Q: The target is a CoA-binding domain-containing protein: MASTEATLRSFFQASKYAVVGASTNTEKFGYKVFKWYVNHGLPATPINPSAPAINVDGKDYPTAASLSALQEAEGTAVSIITAPPVTKKTLEEAKDLGIQAVFLQPGTFDDDVLANARENFATVLAGKGGAGSEGWCVLVDGERGLRAAGKL

The starting minibinder is: SEEDDRDHRRLIRLLRENGFDHLIDIGERLFAPFREARRREREKGKLSPEDHAIVFEYRNFVGYVHILVRRKREAQQ

Modelled complex:
């Protein structure tokens, strides 16, 4: 079983990222997570099927409608900020595209979705759920991950 | 439900006790729709796609708060 640091390093060593569930609404976690990637200078594509761009601090970032719209998706590490049924579909798409690393925010999965992720992806950042701090959130843990990857 | 209400009050207390008072208004704004989505779930036996999104936003917030508090406590040791 890989250590916490090794798992963080594996995710954050990627050359490019996608944020599935990226949002134009500044109060939603999909916006906050995408902004986190922008603010840390990470090349991230926001995935949003309806909005053509997401504005962060006055700059518009073009969206892709889905992971399938990415150029060369295989090397992309994917942050997922969606309700569990959408997460399930996203993981199926990511697997078909050869994506190997996923970061599941709190609330994005149930037990079946989590088990599927751990079976099908080499790198999975996700918690058990439960009574406290057992999950992972890029807003809190992302800089630790960047340090583990030698990027901060 | 009474469980949901009790869990939410614990979350708000946790925010106050750990210096995250600025997050309380966000928590209240997310809880109100969450409470209604949970009522509909109990009545209908499942969540609609729209209610899945509502429940997700609140649960992500809850997870975020618990992670914040744990990391703050770890940094203070």
């Amino acid at each position: 079983m890989a250590s916490t640091e090794a798992t963080l390093r594996s995710f954050f060593q990627a050359s490019k990222y996608a944020v599935v569930g990226a949002s134009t609404n500044t109060e939603k976690f999909g916006y906050k997570v995408f902004k986190w990637y922008v603010n840390h200078g990470l090349p991230a594509t926001p995935i949003n099927p309806s909005a053509p761009a997401i504005n962060v601090d006055g700059k518009d970032y073009p969206t892709a409608a889905s992971l399938s719209a990415l150029q060369e998706a295989e090397g992309t590490a994917v942050s997922i900020i969606t309700a569990p049924p959408v997460t399930k579909k996203t993981l199926e798409e990511a697997k078909d595209l050869g994506i190997q690393a996923v970061f599941l925010q709190p609330g994005t999965f149930d037990d079946d979705v989590l088990a599927n992720a751990r079976e099908n992806f080499a790198t999975v950042l996700a918690g058990k759920g439960g009574a406290g701090s057992e999950g992972w959130c890029v807003l809190v843990d992302g800089e630790r991950g960047l340090r583990a990857a030698g990027k901060l | 439900s009474e469980e949901d209400d009790r869990d939410h009050r614990r979350l708000i207390r946790l925010l106050r006790e750990n210096g995250f008072d600025h997050l309380i208004d966000i928590g209240e704004r997310l809880f109100a729709p969450f409470r209604e989505a949970r009522r509909r779930e109990r009545e209908k036996g499942k969540l609609s796609p729209e209610d899945h999104a509502i429940v997700f936003e609140y649960r992500n917030f809850v997870g975020y708060v618990h992670i914040l508090v744990r990391r703050k406590r770890e940094a203070q040791q």

All structures and binding effects here are computed predictions, not laboratory measurements. What does the binder replacement I67Y do?

A: Ile67, on the binder's third helix, lies against target Ser133, Gly135, Trp136, Cys137 and Val140. Tyrosine is expected to reduce affinity greatly, so the starting design remains the reference. Of those partners it keeps only Val140, and the binder shifts, rearranging contacts as far away as its His52. The ring is probably too bulky to fit beside this target loop.

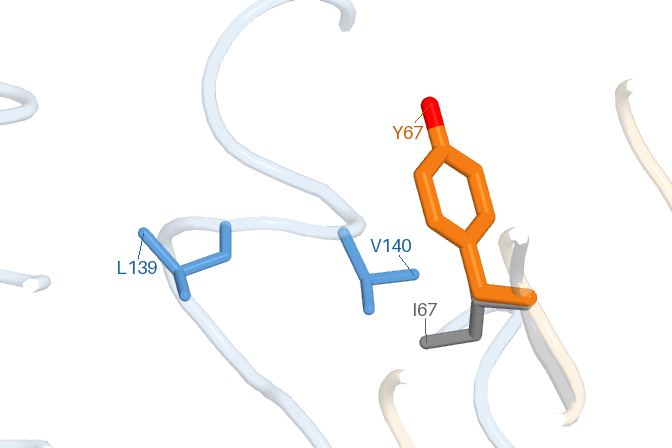
I67Y near target Leu139 and Val140, with the old binder overlaid on the new pose (old side chain gray, new one orange, target blue). In every panel, a dashed line is a polar contact in that particular model; the text follows the consensus of the predictions, so the two can differ.

Q: What about R71Q, one helical turn along?

A: Binder Arg71 touches target Val140 and forms a salt bridge with Asp141, but sits near the target's positive Arg144. Predicted affinity is essentially unchanged, and the reference stays. Glutamine still touches Val140 and hydrogen-bonds to its backbone. That bond and the relief from repulsion may offset the lost salt bridge.

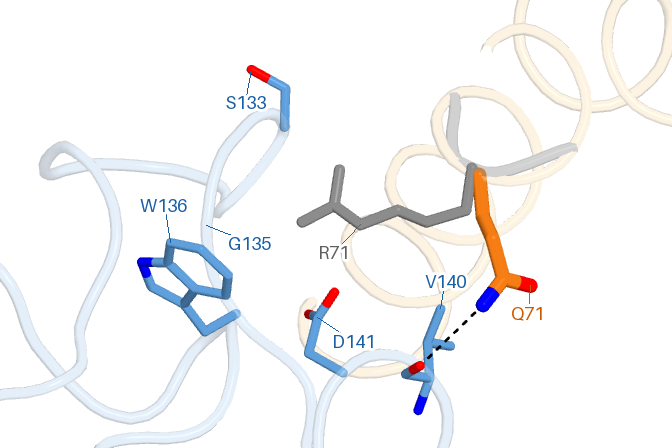
R71Q with target Ser133, Gly135, Trp136, Val140 and Asp141.

Q: How does F56K fare?

A: Phe56, earlier in the same binder helix, rests against target Ile81, Thr82, Ala83, Gly107 and Thr108. This variant is expected to be a much weaker binder. It has no reliable modelled pose, but a likely problem is the cost of taking lysine's charge out of water and placing it against uncharged loops.

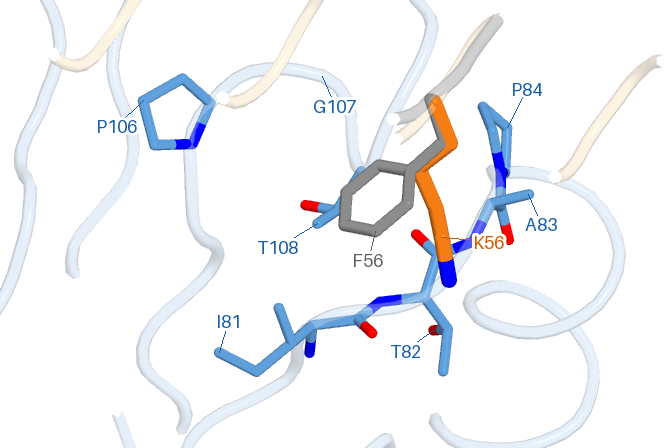
F56K overlaid on the reference pose, near target Ile81 to Pro84 and Pro106 to Thr108.

Q: And R70Y?

A: Binder Arg70 leans on target Ser133 and hydrogen-bonds to it. The predicted effect is strongly negative, and the variant cannot be placed on the target with confidence. A rigid aromatic ring may be a poor substitute for a flexible, charged side chain beside this polar loop.

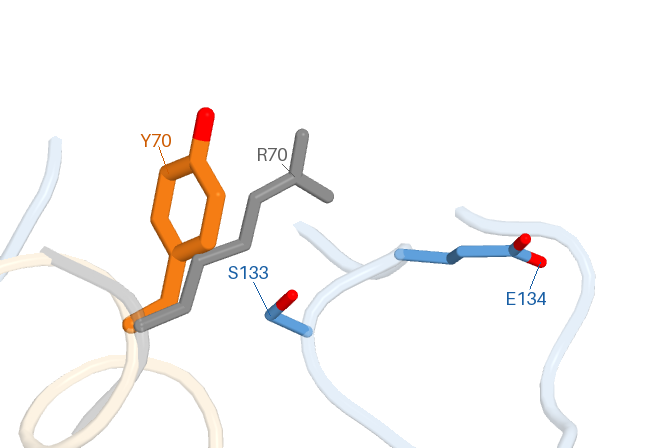
R70Y overlaid on the reference pose, beside target Ser133 and Glu134.

Q: What happens with I67A?

A: This removes most of the isoleucine that meets the target's Val140 and its loop around Trp136. It is expected to enhance affinity, and the variant becomes the reference. Ala67 touches only Val140. Binder Arg70 takes over the salt bridge to target Asp141 from Arg71, which now hydrogen-bonds to the Val140 backbone and is no longer near target Arg144. Binder His66 also loses contact with target Gly132. Taken with the tyrosine result, this suggests a tight spot where a small side chain lets the helix settle more comfortably.

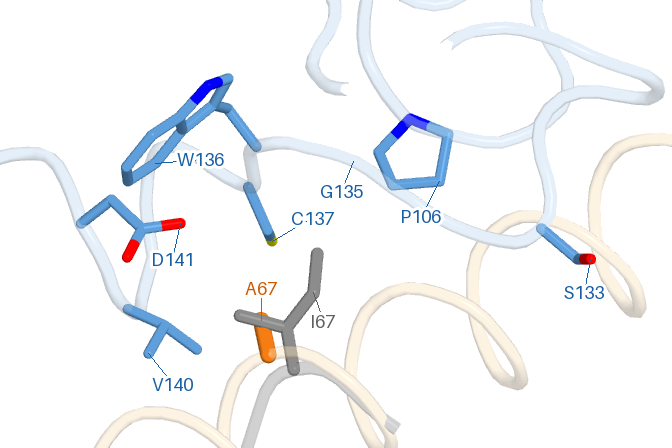
I67A with target Pro106, Ser133, Gly135 to Cys137, Val140 and Asp141.

Q: With Ala67 carried forward, what does E57L do?

A: Binder Glu57 lies along target Lys28 and hydrogen-bonds to the backbone of target Phe29. Leucine makes a far poorer predicted binder, with no dependable pose. Its side chain can neither accept a hydrogen bond nor complement the lysine's charge, which probably accounts for the loss.

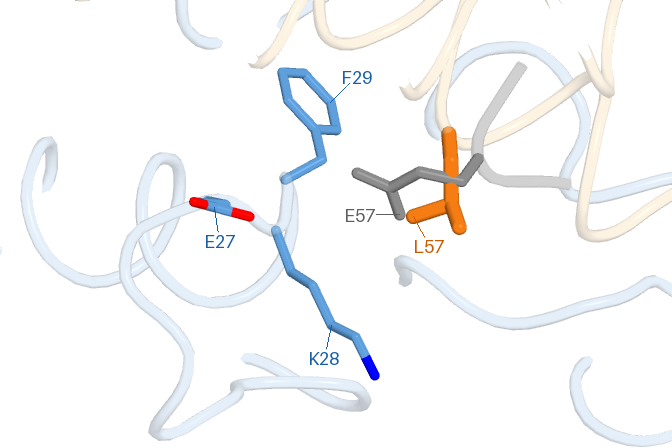
E57L beside target Glu27, Lys28 and Phe29.

Q: And E57R at the same position?

A: This reverses the charge of the glutamate that meets target Lys28 and Phe29. It is expected to reduce affinity sharply, and no trustworthy pose emerges. Arginine is long and polar, but it donates hydrogen bonds where glutamate accepts them, and Lys28 may repel it.

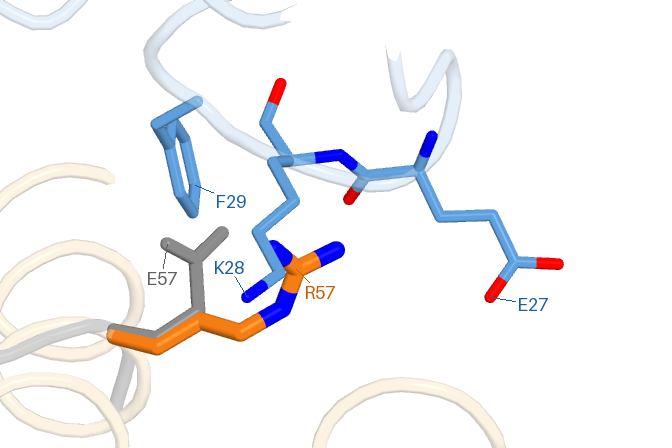
E57R overlaid on the reference pose, with target Glu27, Lys28 and Phe29.

Q: What is predicted for Y64K?

A: Binder Tyr64 sits in the middle of the interface, against target Phe29, Cys137, Leu139 and Val140. The predicted effect is large and negative, leaving the binding geometry uncertain. Lysine presumably cannot cover this hydrophobic patch as a broad ring does, and it brings a charge into nonpolar surroundings.

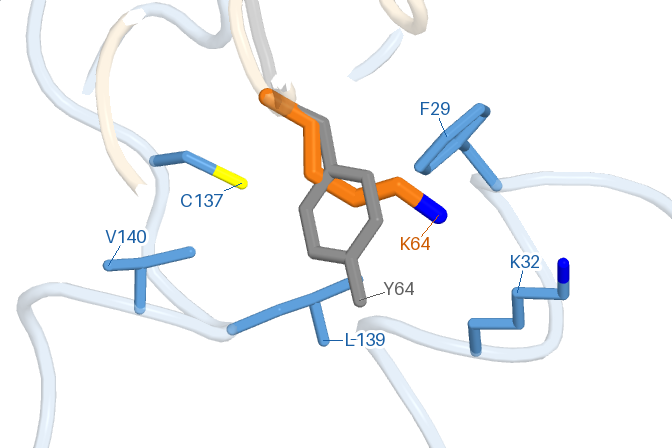
Y64K overlaid on the reference pose, with target Phe29, Lys32, Cys137, Leu139 and Val140.

Q: How does L68I compare with the reference?

A: Binder Leu68 rests on Val140, in a target helix. The variant is expected to be a weaker binder. Isoleucine only grazes Val140, while binder Tyr64 loses contact with target Cys137 and binder Arg70 loses a hydrogen bond to the target's Gly135 backbone. The two side chains are equal in size, so branching closer to the backbone seems to spoil the fit.

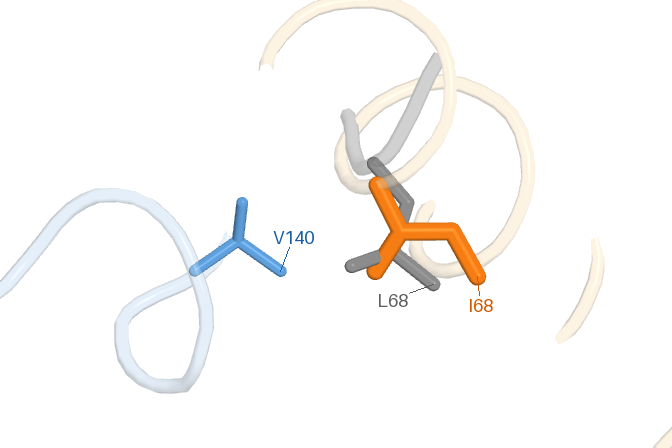
L68I next to target Val140.

Q: What about F56D?

A: Aspartate replaces the binder ring that spans the target loops around Ala83 and Gly107. The result is a much poorer predicted binder that cannot be reliably positioned. Since lysine also fares badly here, this patch appears to disfavor charge of either sign.

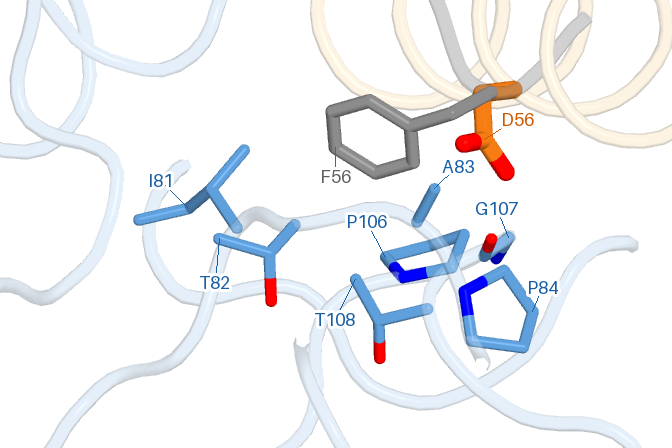
F56D with target Ile81 to Pro84 and Pro106 to Thr108.

Q: What does E57D change?

A: It shortens by one carbon the acidic side chain that reaches target Lys28 and the Phe29 backbone. This is expected to reduce affinity, though less severely than leucine or arginine. Asp57 forms a salt bridge with Lys28 but lacks the backbone hydrogen bond, suggesting that reach matters as well as charge.

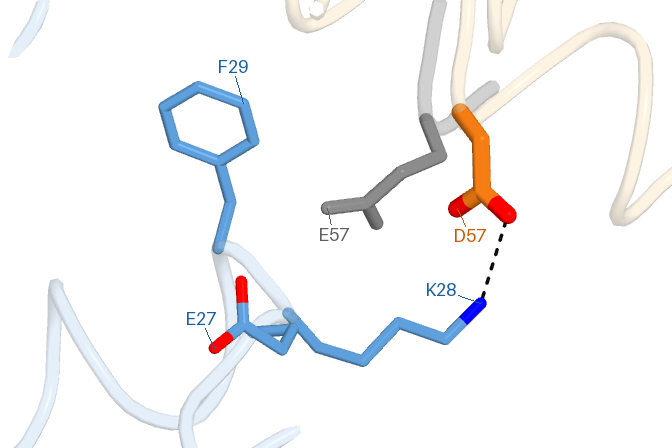
E57D with target Glu27, Lys28 and Phe29.

Q: And F56A?

A: This trims to a methyl group the binder ring lying against target Ile81, Thr82, Ala83, Gly107 and Thr108. The predicted effect is positive, and this variant, carrying F56A/I67A, becomes the reference. Ala56 touches only Ala83, so the contacts alone do not explain the gain. Perhaps the ring crowds these loops, and alanine eases that without introducing a charge.

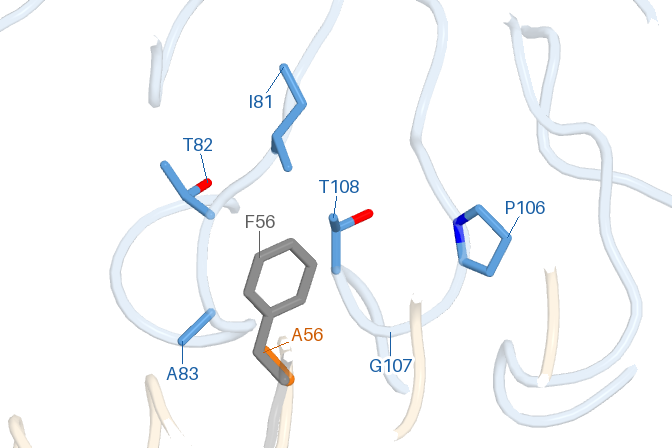
F56A with target Ile81 to Ala83 and Pro106 to Thr108.

Q: On that background, how does R70W do?

A: In this reference, binder Arg70 forms a salt bridge with target Asp141. Tryptophan gives a poorer predicted binder. It lies against target Ala131 instead, and that nonpolar contact apparently does not repay the loss of the charge pair.

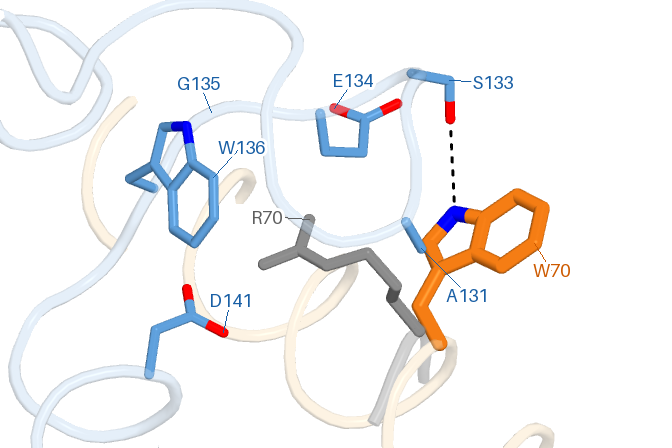
R70W with target Ala131, Ser133 to Trp136 and Asp141.

Q: What happens with A56L?

A: Binder Ala56 has only target Ala83 as a partner. Leucine is expected to reduce affinity. It reaches target Ile81, Thr82, Gly107 and Thr108, much as phenylalanine does, and binder His52 gains a contact with Ala83. Both larger hydrophobic residues thus trail alanine, which supports the idea that bulk here crowds the interface.

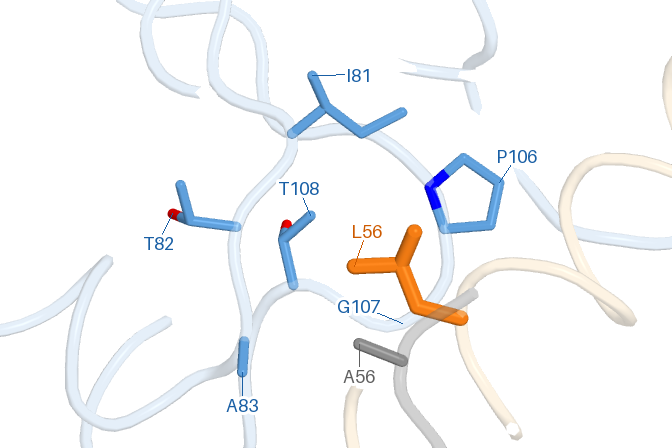
A56L with target Ile81 to Ala83 and Pro106 to Thr108.

Q: What about H52V?

A: Binder His52, at one end of the interface, sits against Pro85 in a target helix. The variant is expected to be a weaker binder. Valine keeps that contact and adds target Ala83, so the contacts offer no clear explanation. Its lower tendency to form helices could contribute, as could the loss of a flat ring against the proline.

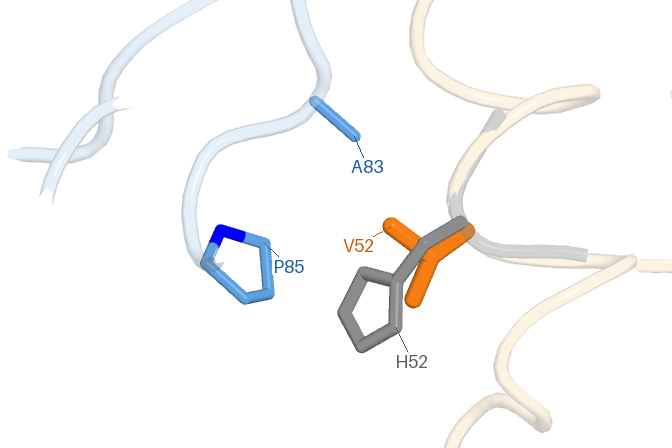
H52V beside target Ala83 and Pro85.

Q: How does E57Y fare?

A: Binder Glu57 now touches both target Lys28 and Phe29, and still hydrogen-bonds to the latter's backbone. The predicted effect is strongly negative, with no convincing pose. Tyrosine is bulky and neutral, so like the other replacements here it probably cannot reproduce glutamate's combination of charge and reach.

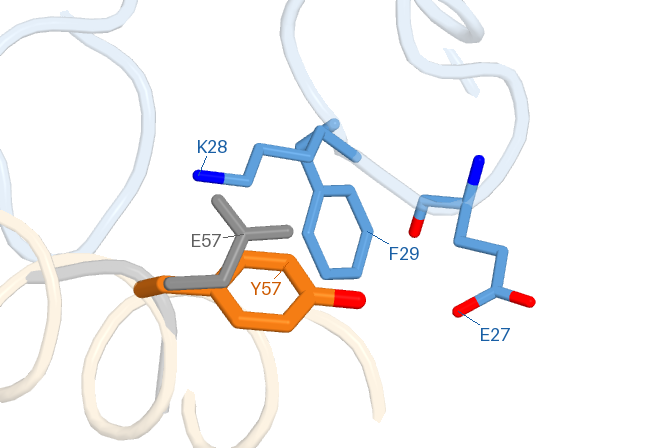
E57Y overlaid on the reference pose, near target Glu27, Lys28 and Phe29.

Q: And F61L?

A: Binder Phe61 meets the ring of target Phe29. Leucine is expected to reduce affinity greatly. It still touches Phe29, and binder Arg29, on the second helix, even gains a salt bridge with target Glu27, so the contacts do not account for the drop. One possibility is that two aromatic rings fit together in a way leucine cannot imitate.

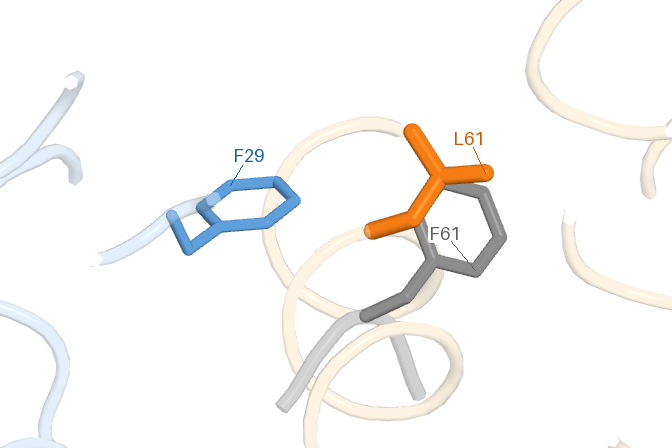
F61L next to target Phe29.

Q: Which design comes out best overall?

A: The F56A/I67A variant, which has a confidently modelled interface and is expected to be a much stronger binder than the starting design. Its sequence is: SEEDDRDHRRLIRLLRENGFDHLIDIGERLFAPFREARRREREKGKLSPEDHAIVAEYRNFVGYVHALVRRKREAQQ

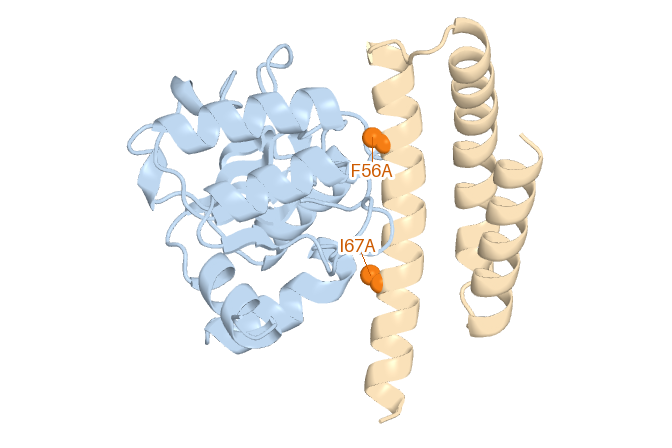
The whole final complex, with the target pale blue, the binder pale orange and the F56A/I67A side chains as orange spheres.

Q: So what does this target want from a binder?

A: The predictions favor an interface carried by the binder's third helix, with a hydrophobic center. There, aromatic Phe61 and Tyr64 meet target Phe29, and binder Tyr64 and Leu68 cover target Val140. Shape appears to matter, since even leucine at 61 or isoleucine at 68 lowers predicted affinity. Binder Asn60 also touches target Phe29 and Pro106 and hydrogen-bonds to Gln105, though no variant tests it.

On either side of that center, binder positions 56 and 67 face target loops and do best with alanine, although larger side chains can touch more of the target. Among the binder's polar residues, the predictions favor glutamate at 57 to reach the target's Phe29 backbone, arginine at 70 to pair with target Asp141, and histidine over valine at 52. Position 71 accepts arginine or glutamine about equally.

They argue against bulk at 56 and 67, either charge at 56, lysine at 64, aromatic rings at 70, and a shorter, neutral or positive side chain at 57.